The target was a bacterial DUF2283 domain-containing protein, with the sequence: MNDKVRILLSSDSDYEKLVAEIYYEDKFIGLLNQDDGLDCMKIEFPDQNVQENLVLRKVDLAIFEKALKEAKRKISTVSVA

The starting binder was a nanobody: EVQLLESGGGEVQPGGSLRLSCAASGFTISGAIMHWYRQAPGKQREWVSTIAYLGDIDYAESVKGRFTISRDNAKNTLYLQMSSLRAEDTAVYYCARRRYVRPDESVWGQGTLVTVKP

Modelled complex:
């Protein structure tokens, strides 16, 4: 039963600052970046060409809200902005 | 250029151990989310384990307690320590850096074969 949200941080070379990759049930749902500052975070979604078994493009709203809250908290705690 | 190179595969008896290595170049693995996958003959590639920037680690249920993912940041190398090996662990093992927003930037190694002989 994998109904857990996972937040994985990355020092991705495509971004100036740390990003948080957001997973639900082992599928990628979004990437949170903070290059414009913690008060102007951006969410990025999977590319349309990624295999559908690797991502979720529809997510229960309550799950997505929880995932965003957790991702924002985790990235803010470890950022040195 | 970003590259991944696996090594350490071979033949082993059931219950045996192997350590796989994945040497990375063109990026720093300590900052990346890194994965191990495997593909048995005639089957789809399946996820095995993940390690992330702060050392968050996860395993597929089939390998929990038997496999350990790690990395050596000084050598820029990802490892998979496999123990209590079984016949069903026979597969080509791949390391990967996945990109979902920019999928063209995903990187896979060429794979290393692990064979568990009866």
């Amino acid at each position: 039963m994998n109904d857990k949200v996972r937040i994985l941080l990355s020092s991705d070379s495509d971004y100036e600052k740390l990003v948080a990759e957001i997973y639900y049930e082992d599928k990628f749902i979004g990437l949170l970046n903070q290059d414009d500052g913690l008060d102007c975070m951006k969410i990025e979604f999977p590319d349309q060409n990624v295999q559908e078994n690797l991502v979720l493009r529809k997510v229960d709203l309550a799950i997505f809200e929880k995932a965003l809250k957790e991702a924002k908290r985790k990235i803010s705690t470890v950022s040195v902005a | 250029e970003v590259q991944l190179l696996e090594s350490g595969g071979g033949e082993v008896q059931p219950g045996g151990s192997l350590r796989l290595s994945c040497a990375a170049s063109g990026f720093t693995i300590s900052g990346a989310i890194m994965h191990w996958y495997r593909q048995a003959p005639g089957k789809q590639r399946e996820w095995v384990s993940t390690i992330a920037y702060l050392g968050d680690i996860d395993y597929a249920e089939s390998v929990k307690g038997r496999f350990t993912i790690s990395r050596d940041n000084a050598k820029n190398t990802l490892y998979l320590q496999m123990s209590s090996l079984r016949a069903e662990d026979t597969a080509v093992y791949y390391c990967a850096r996945r990109r979902y927003v920019r999928p063209d930037e995903s990187v896979w190694g060429q794979g290393t074969l692990v064979t568990v002989k009866p």

Residues are numbered sequentially along each chain, without an antibody numbering scheme. All structures and binding outcomes here were computer predictions, and none was measured.

The site lay across the target's strands and neighboring loops. The binder's CDR1 and CDR2 loops met the stretch from target R6 to S11, while CDR3 reached the aromatic target residues Y23 and F28 and an acidic loop carrying D12 and D14. Each step was compared with the best design so far, called the reference.

Step 1 combined L54V in CDR2 with Y100V and V101W in CDR3. Binder L54 had touched target L9 and V78. Y100 had rested against target Y23, F28 and V55, with a backbone hydrogen bond to D47, and V101 against target F28, L31 and E44. The ranking hardly moved, so the reference stayed. V54 only grazed target V78, V100 met target F28 and L54, and W101 covered target E21, F28, L31 and P46 while taking over the backbone bond to D47. The larger side chain may have offset the smaller ones.

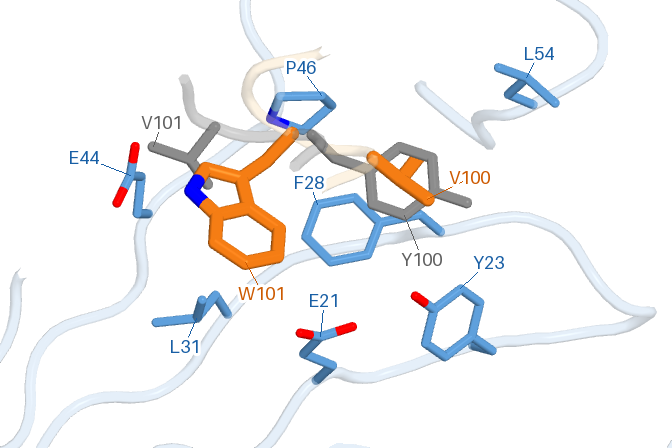
V101W and Y100V are shown with old side chains in gray, new ones in orange, and target residues including Y23, F28 and L31 in blue. Here and below, any dashes link polar atoms that lie close in one sampled model; only those that persist from model to model count as bonds in the text.

Step 2 made A52F in CDR2, where alanine had sat against target L8. This ranked far lower. The binder could not be placed reliably, leaving no contacts to read, but a ring probably needed more room than the methyl group had occupied.

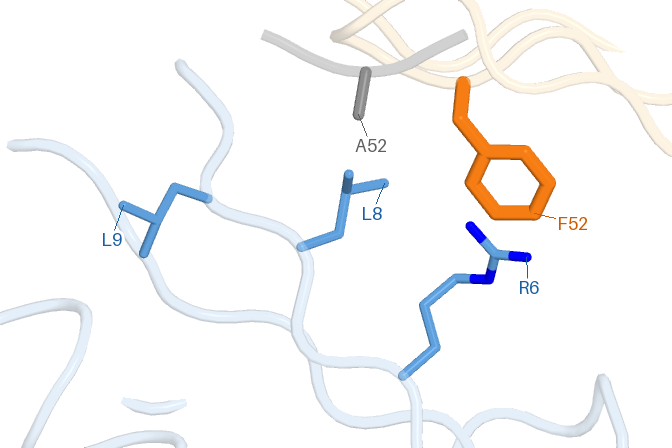
A52F is shown beside target R6, L8 and L9.

Step 3 tried A52W at the same contact with target L8. It was predicted to destabilize the complex greatly, again without a dependable binding arrangement. Together, the aromatic substitutions suggested a tight space against the target strand.

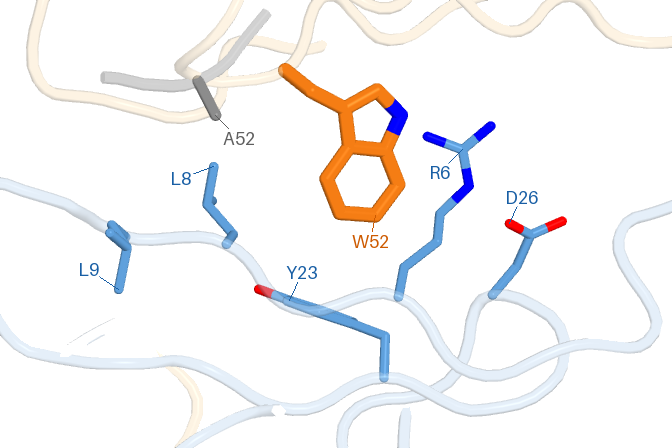
A52W appears with target R6, L8, L9, Y23 and D26.

Step 4 introduced I33N in CDR1, replacing a side chain that had touched target L8, L9, S10 and E21. The change was expected to hurt. The binder's placement became uncertain, perhaps because a polar amide gives up water poorly when pressed against a leucine.

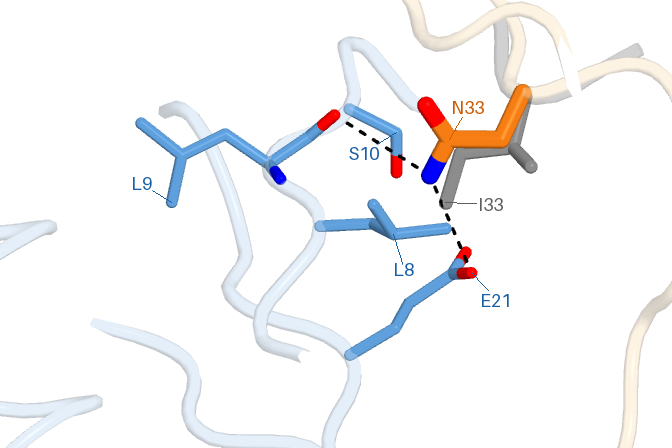
I33N is drawn with target L8, L9, S10 and E21.

Step 5, Y100R, replaced the ring lying against target Y23, F28 and V55. The variant ranked far below the reference and yielded no trustworthy model of the complex. A flexible, charged side chain was probably ill suited to this largely hydrophobic patch.

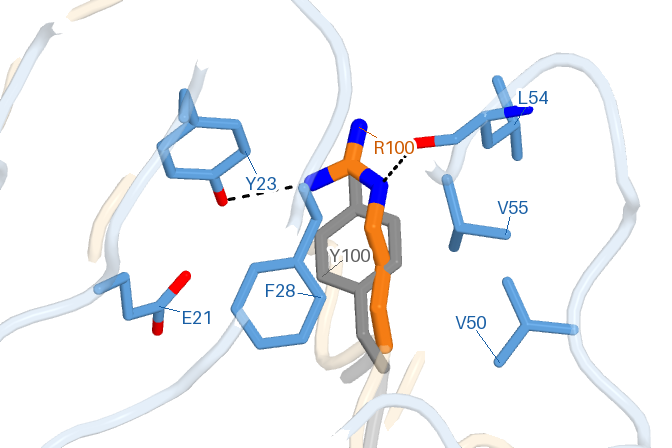
Y100R is shown near target Y23, F28 and V55.

Step 6 made D58S in CDR2. The aspartate had formed a salt bridge with target R6 but also lay near the negatively charged target D26. The variant ranked higher and became the reference. Serine kept contact with R6. Elsewhere, the binder's G31 backbone gained a hydrogen bond to target S11, while binder L54 and V101 lost target V78 and F28, respectively. Relief of charge repulsion may have outweighed the lost salt bridge in this setting.

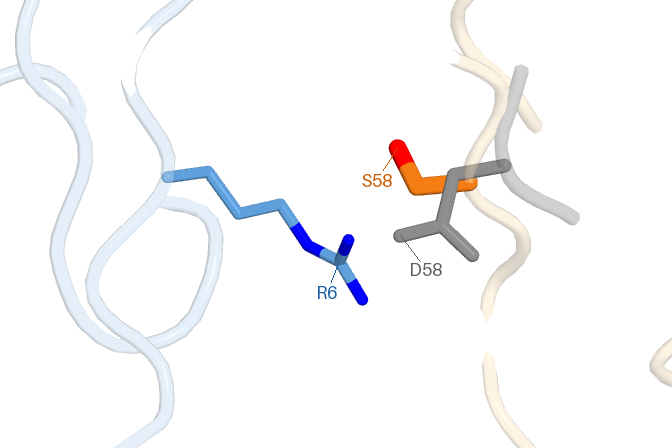
D58S is shown next to target R6.

Step 7 combined G31K and A32H in CDR1 with R98K in CDR3. G31 had hydrogen-bonded through its backbone to target S10 and S11. A32 had only brushed target S10 and D12, as R98 had target E21, V50 and L54. The combination ranked lower. K31 lay against target S11 and kept a backbone bond there but lost the one to S10, while H32 and K98 remained peripheral. Binder R97 also lost its salt bridge to target D12. Added bulk in CDR1 may have disturbed this polar edge, though no single change could be blamed.

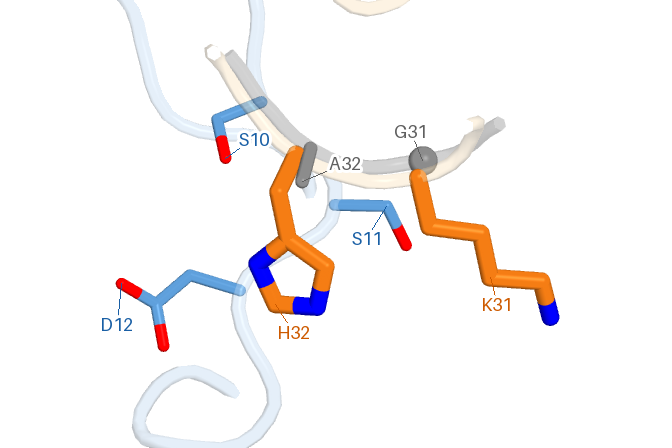
G31K and A32H appear alongside target S10, S11 and D12.

Step 8 brought together G31N, H35Y and R102S. G31 had bonded to target S10 and S11, H35 in CDR1 had touched target Y23, and R102 in CDR3 had hydrogen-bonded to target Y15. Together, the changes were expected to hurt. N31 added a backbone bond to target D12 and Y35 hydrogen-bonded to target E21 and Y23, but S102 found no lasting partner. The contacts did not clearly explain the decline.

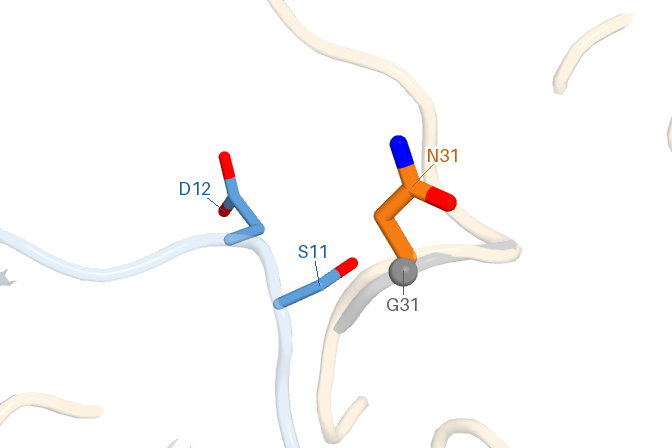
G31N is drawn beside target S11 and D12.

Step 9 made I33V, Y53F and E105D. I33 had touched target L8 through S10 and E21. Y53 in CDR2 had contacted target L9, S11 and L18, with a backbone bond to L9, and E105 in CDR3 had sat near the like-charged target D14. The variant ranked about level and was not kept. V33 retained target L8 and E21, F53 still lay against target L9 and L18, and D105 remained near D14. Preserving the hydrophobic contacts may have been enough.

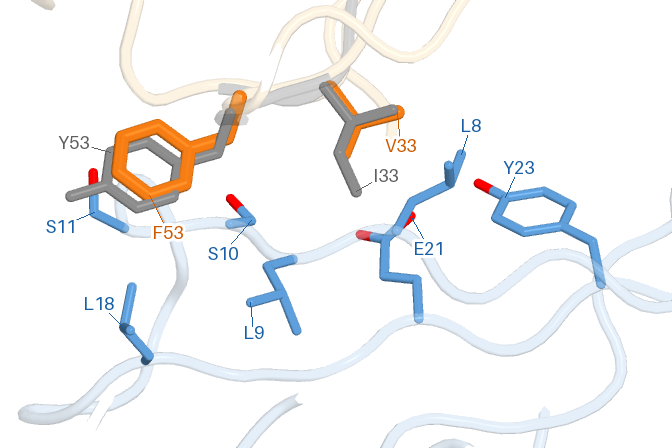
I33V and Y53F are shown with target residues including L8, L9, L18 and E21.

Step 10 tried L54F, at a binder leucine that had touched target L9. The change was predicted to destabilize the complex. Phenylalanine reached target L9, L18 and V78, so lost contact was not the explanation. The ring may have fitted awkwardly.

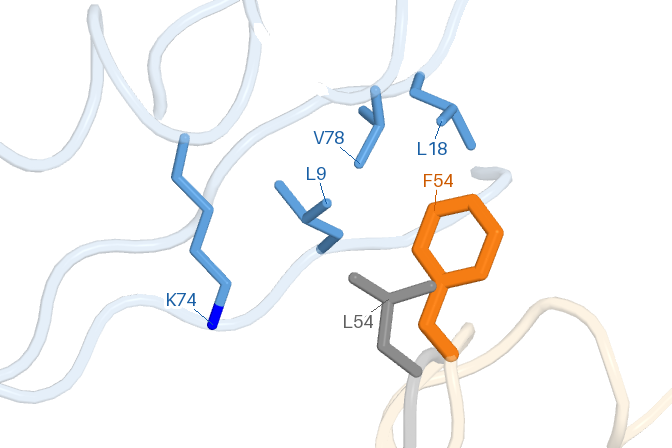
L54F appears among target L9, L18, K74 and V78.

Step 11 combined H35Y, A52L and R102L, whose original residues had contacted target Y23, L8 and Y15, respectively. It ranked much lower, with no reliable placement of the binder. Crowding at binder position 52 would agree with steps 2 and 3, but positions 35 and 102 had also changed in the lower-ranked step 8.

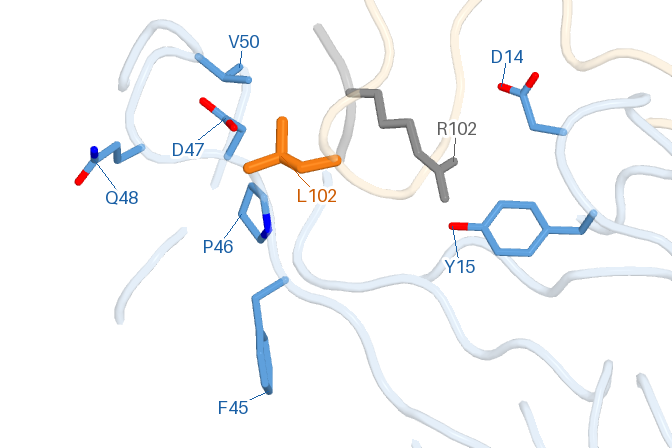
R102L, with the variant laid onto the earlier design's pose, is shown near target D14, Y15 and F45 through Q48.

Step 12 made R97S in CDR3, where arginine had formed a salt bridge with target D12. This was expected to hurt substantially. Serine made no persistent target contact, and binder Y53 lost its contact with target S11. The long, positive side chain probably complemented the acidic loop, and may also have supported the shape of CDR3.

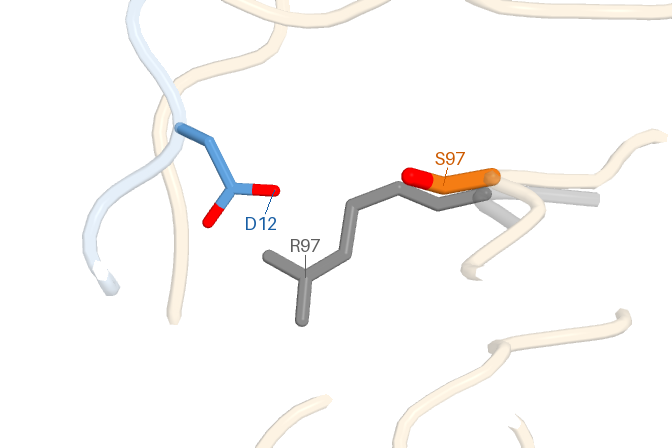
R97S is shown with target D12.

Step 13, V101I, enlarged a residue that had touched target E44. The ranking was essentially unchanged, and the reference stood. Isoleucine reached target F28, L31, E44 and F45, suggesting that there was room here but little to gain by filling it.

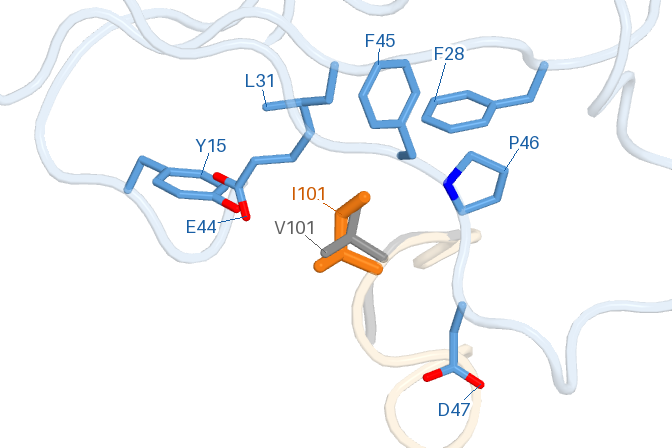
V101I is drawn with target residues including F28, L31, E44 and F45.

Step 14 combined Y53F, S58D and R99K. Y53 had contacted target L9, S11 and L18, S58 had touched target R6, and R99 in CDR3 had formed salt bridges with target D12 and D14. Predicted stability stayed about the same, and nothing was carried forward. F53 kept target L9 and L18, K99 preserved the bridges, and D58 again paired with target R6 near D26. Since restoring aspartate had no clear cost here, serine's advantage may have depended on context.

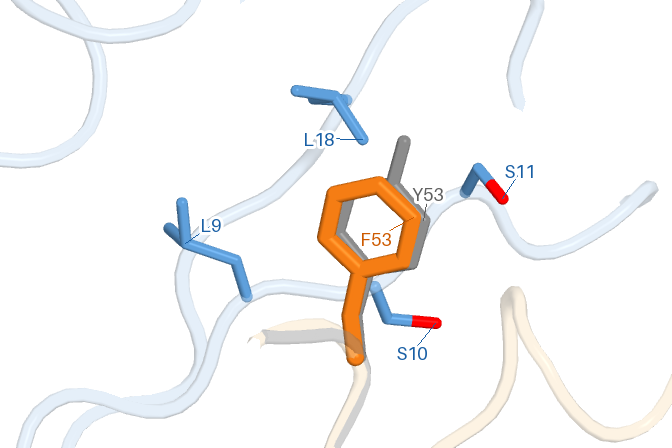
Y53F appears beside target L9, S10, S11 and L18.

Step 15 made R99K alone, at the arginine bridging target D12 and D14. It was expected neither to help nor to hurt, so the reference remained. Lysine maintained those bridges, suggesting that positive charge was what mattered. Binder R97 lost its bridge to target D12 here, so that bridge alone probably did not explain step 12.

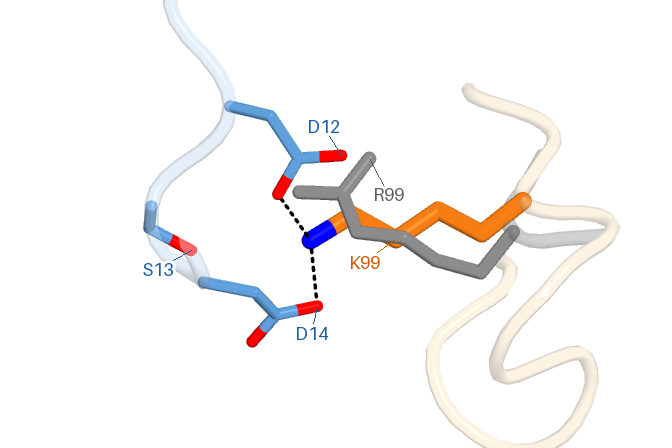
R99K is shown with target D12, S13 and D14.

Step 16 joined I33V and Y53F with R98L. I33 had touched target L8 through S10 and E21, Y53 had met target L9, S11 and L18, and R98 had grazed target E21, V50 and L54. The variant ranked higher and became the reference. V33 lay against target L8, F53 against target L9 and L18, and L98 only brushed target L54. Binder Y100 gained a hydrogen bond to target Y23, binder P103 reached target N49, and binder V101 lost target E44. Comparison with step 9 hinted at an indirect effect of R98L on CDR3, but that step had also carried E105D, so the change was never isolated.

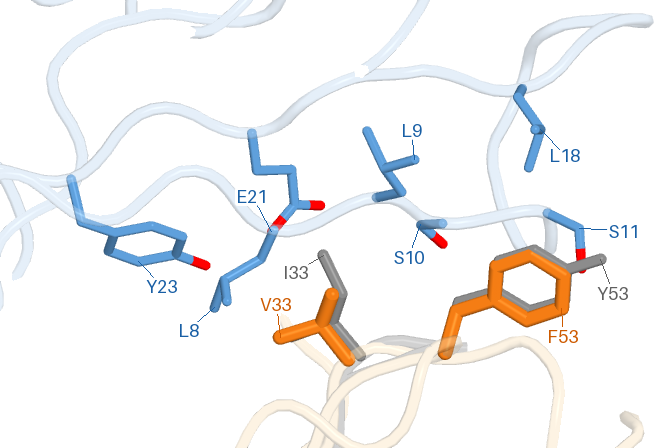
I33V and Y53F are drawn with target residues including L8, L9, L18 and Y23.

The best design overall carried I33V, Y53F, D58S and R98L. It ranked far higher than the start and had a confidently predicted interface. Its sequence was: EVQLLESGGGEVQPGGSLRLSCAASGFTISGAVMHWYRQAPGKQREWVSTIAFLGDISYAESVKGRFTISRDNAKNTLYLQMSSLRAEDTAVYYCARLRYVRPDESVWGQGTLVTVKP

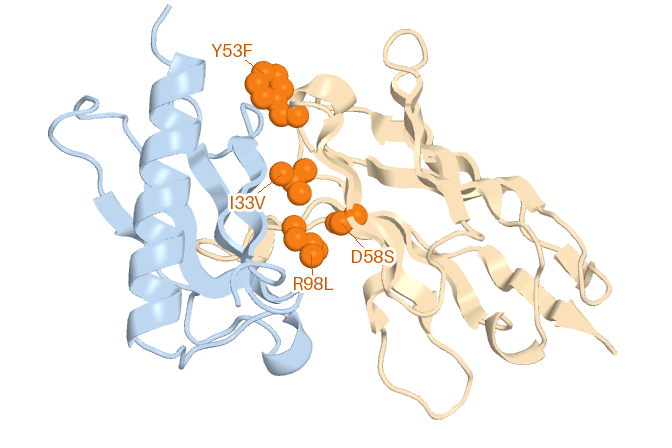
The whole final complex is shown with the target in pale blue, the binder in pale orange, and side chains that differ from the start as orange spheres.

Along the target's L8 and L9 strand, the predictions favored a close hydrophobic fit: valine or isoleucine at binder position 33, a small alanine at 52, an aromatic ring at 53, and leucine over phenylalanine at 54. Binder G31 supplied backbone hydrogen bonds, the unchanged D56 paired with target K74, and a neutral serine suited position 58, with some doubt. In CDR3, the predictions favored arginine at 97 and a positive charge at 99 facing the target's acidic loop, along with tyrosine at 100 against target Y23 and F28. They argued against bulk at binder position 52, a polar amide at 33, arginine at 100 and shortening R97 to serine, and they gave no consistent reward for simply adding contacts.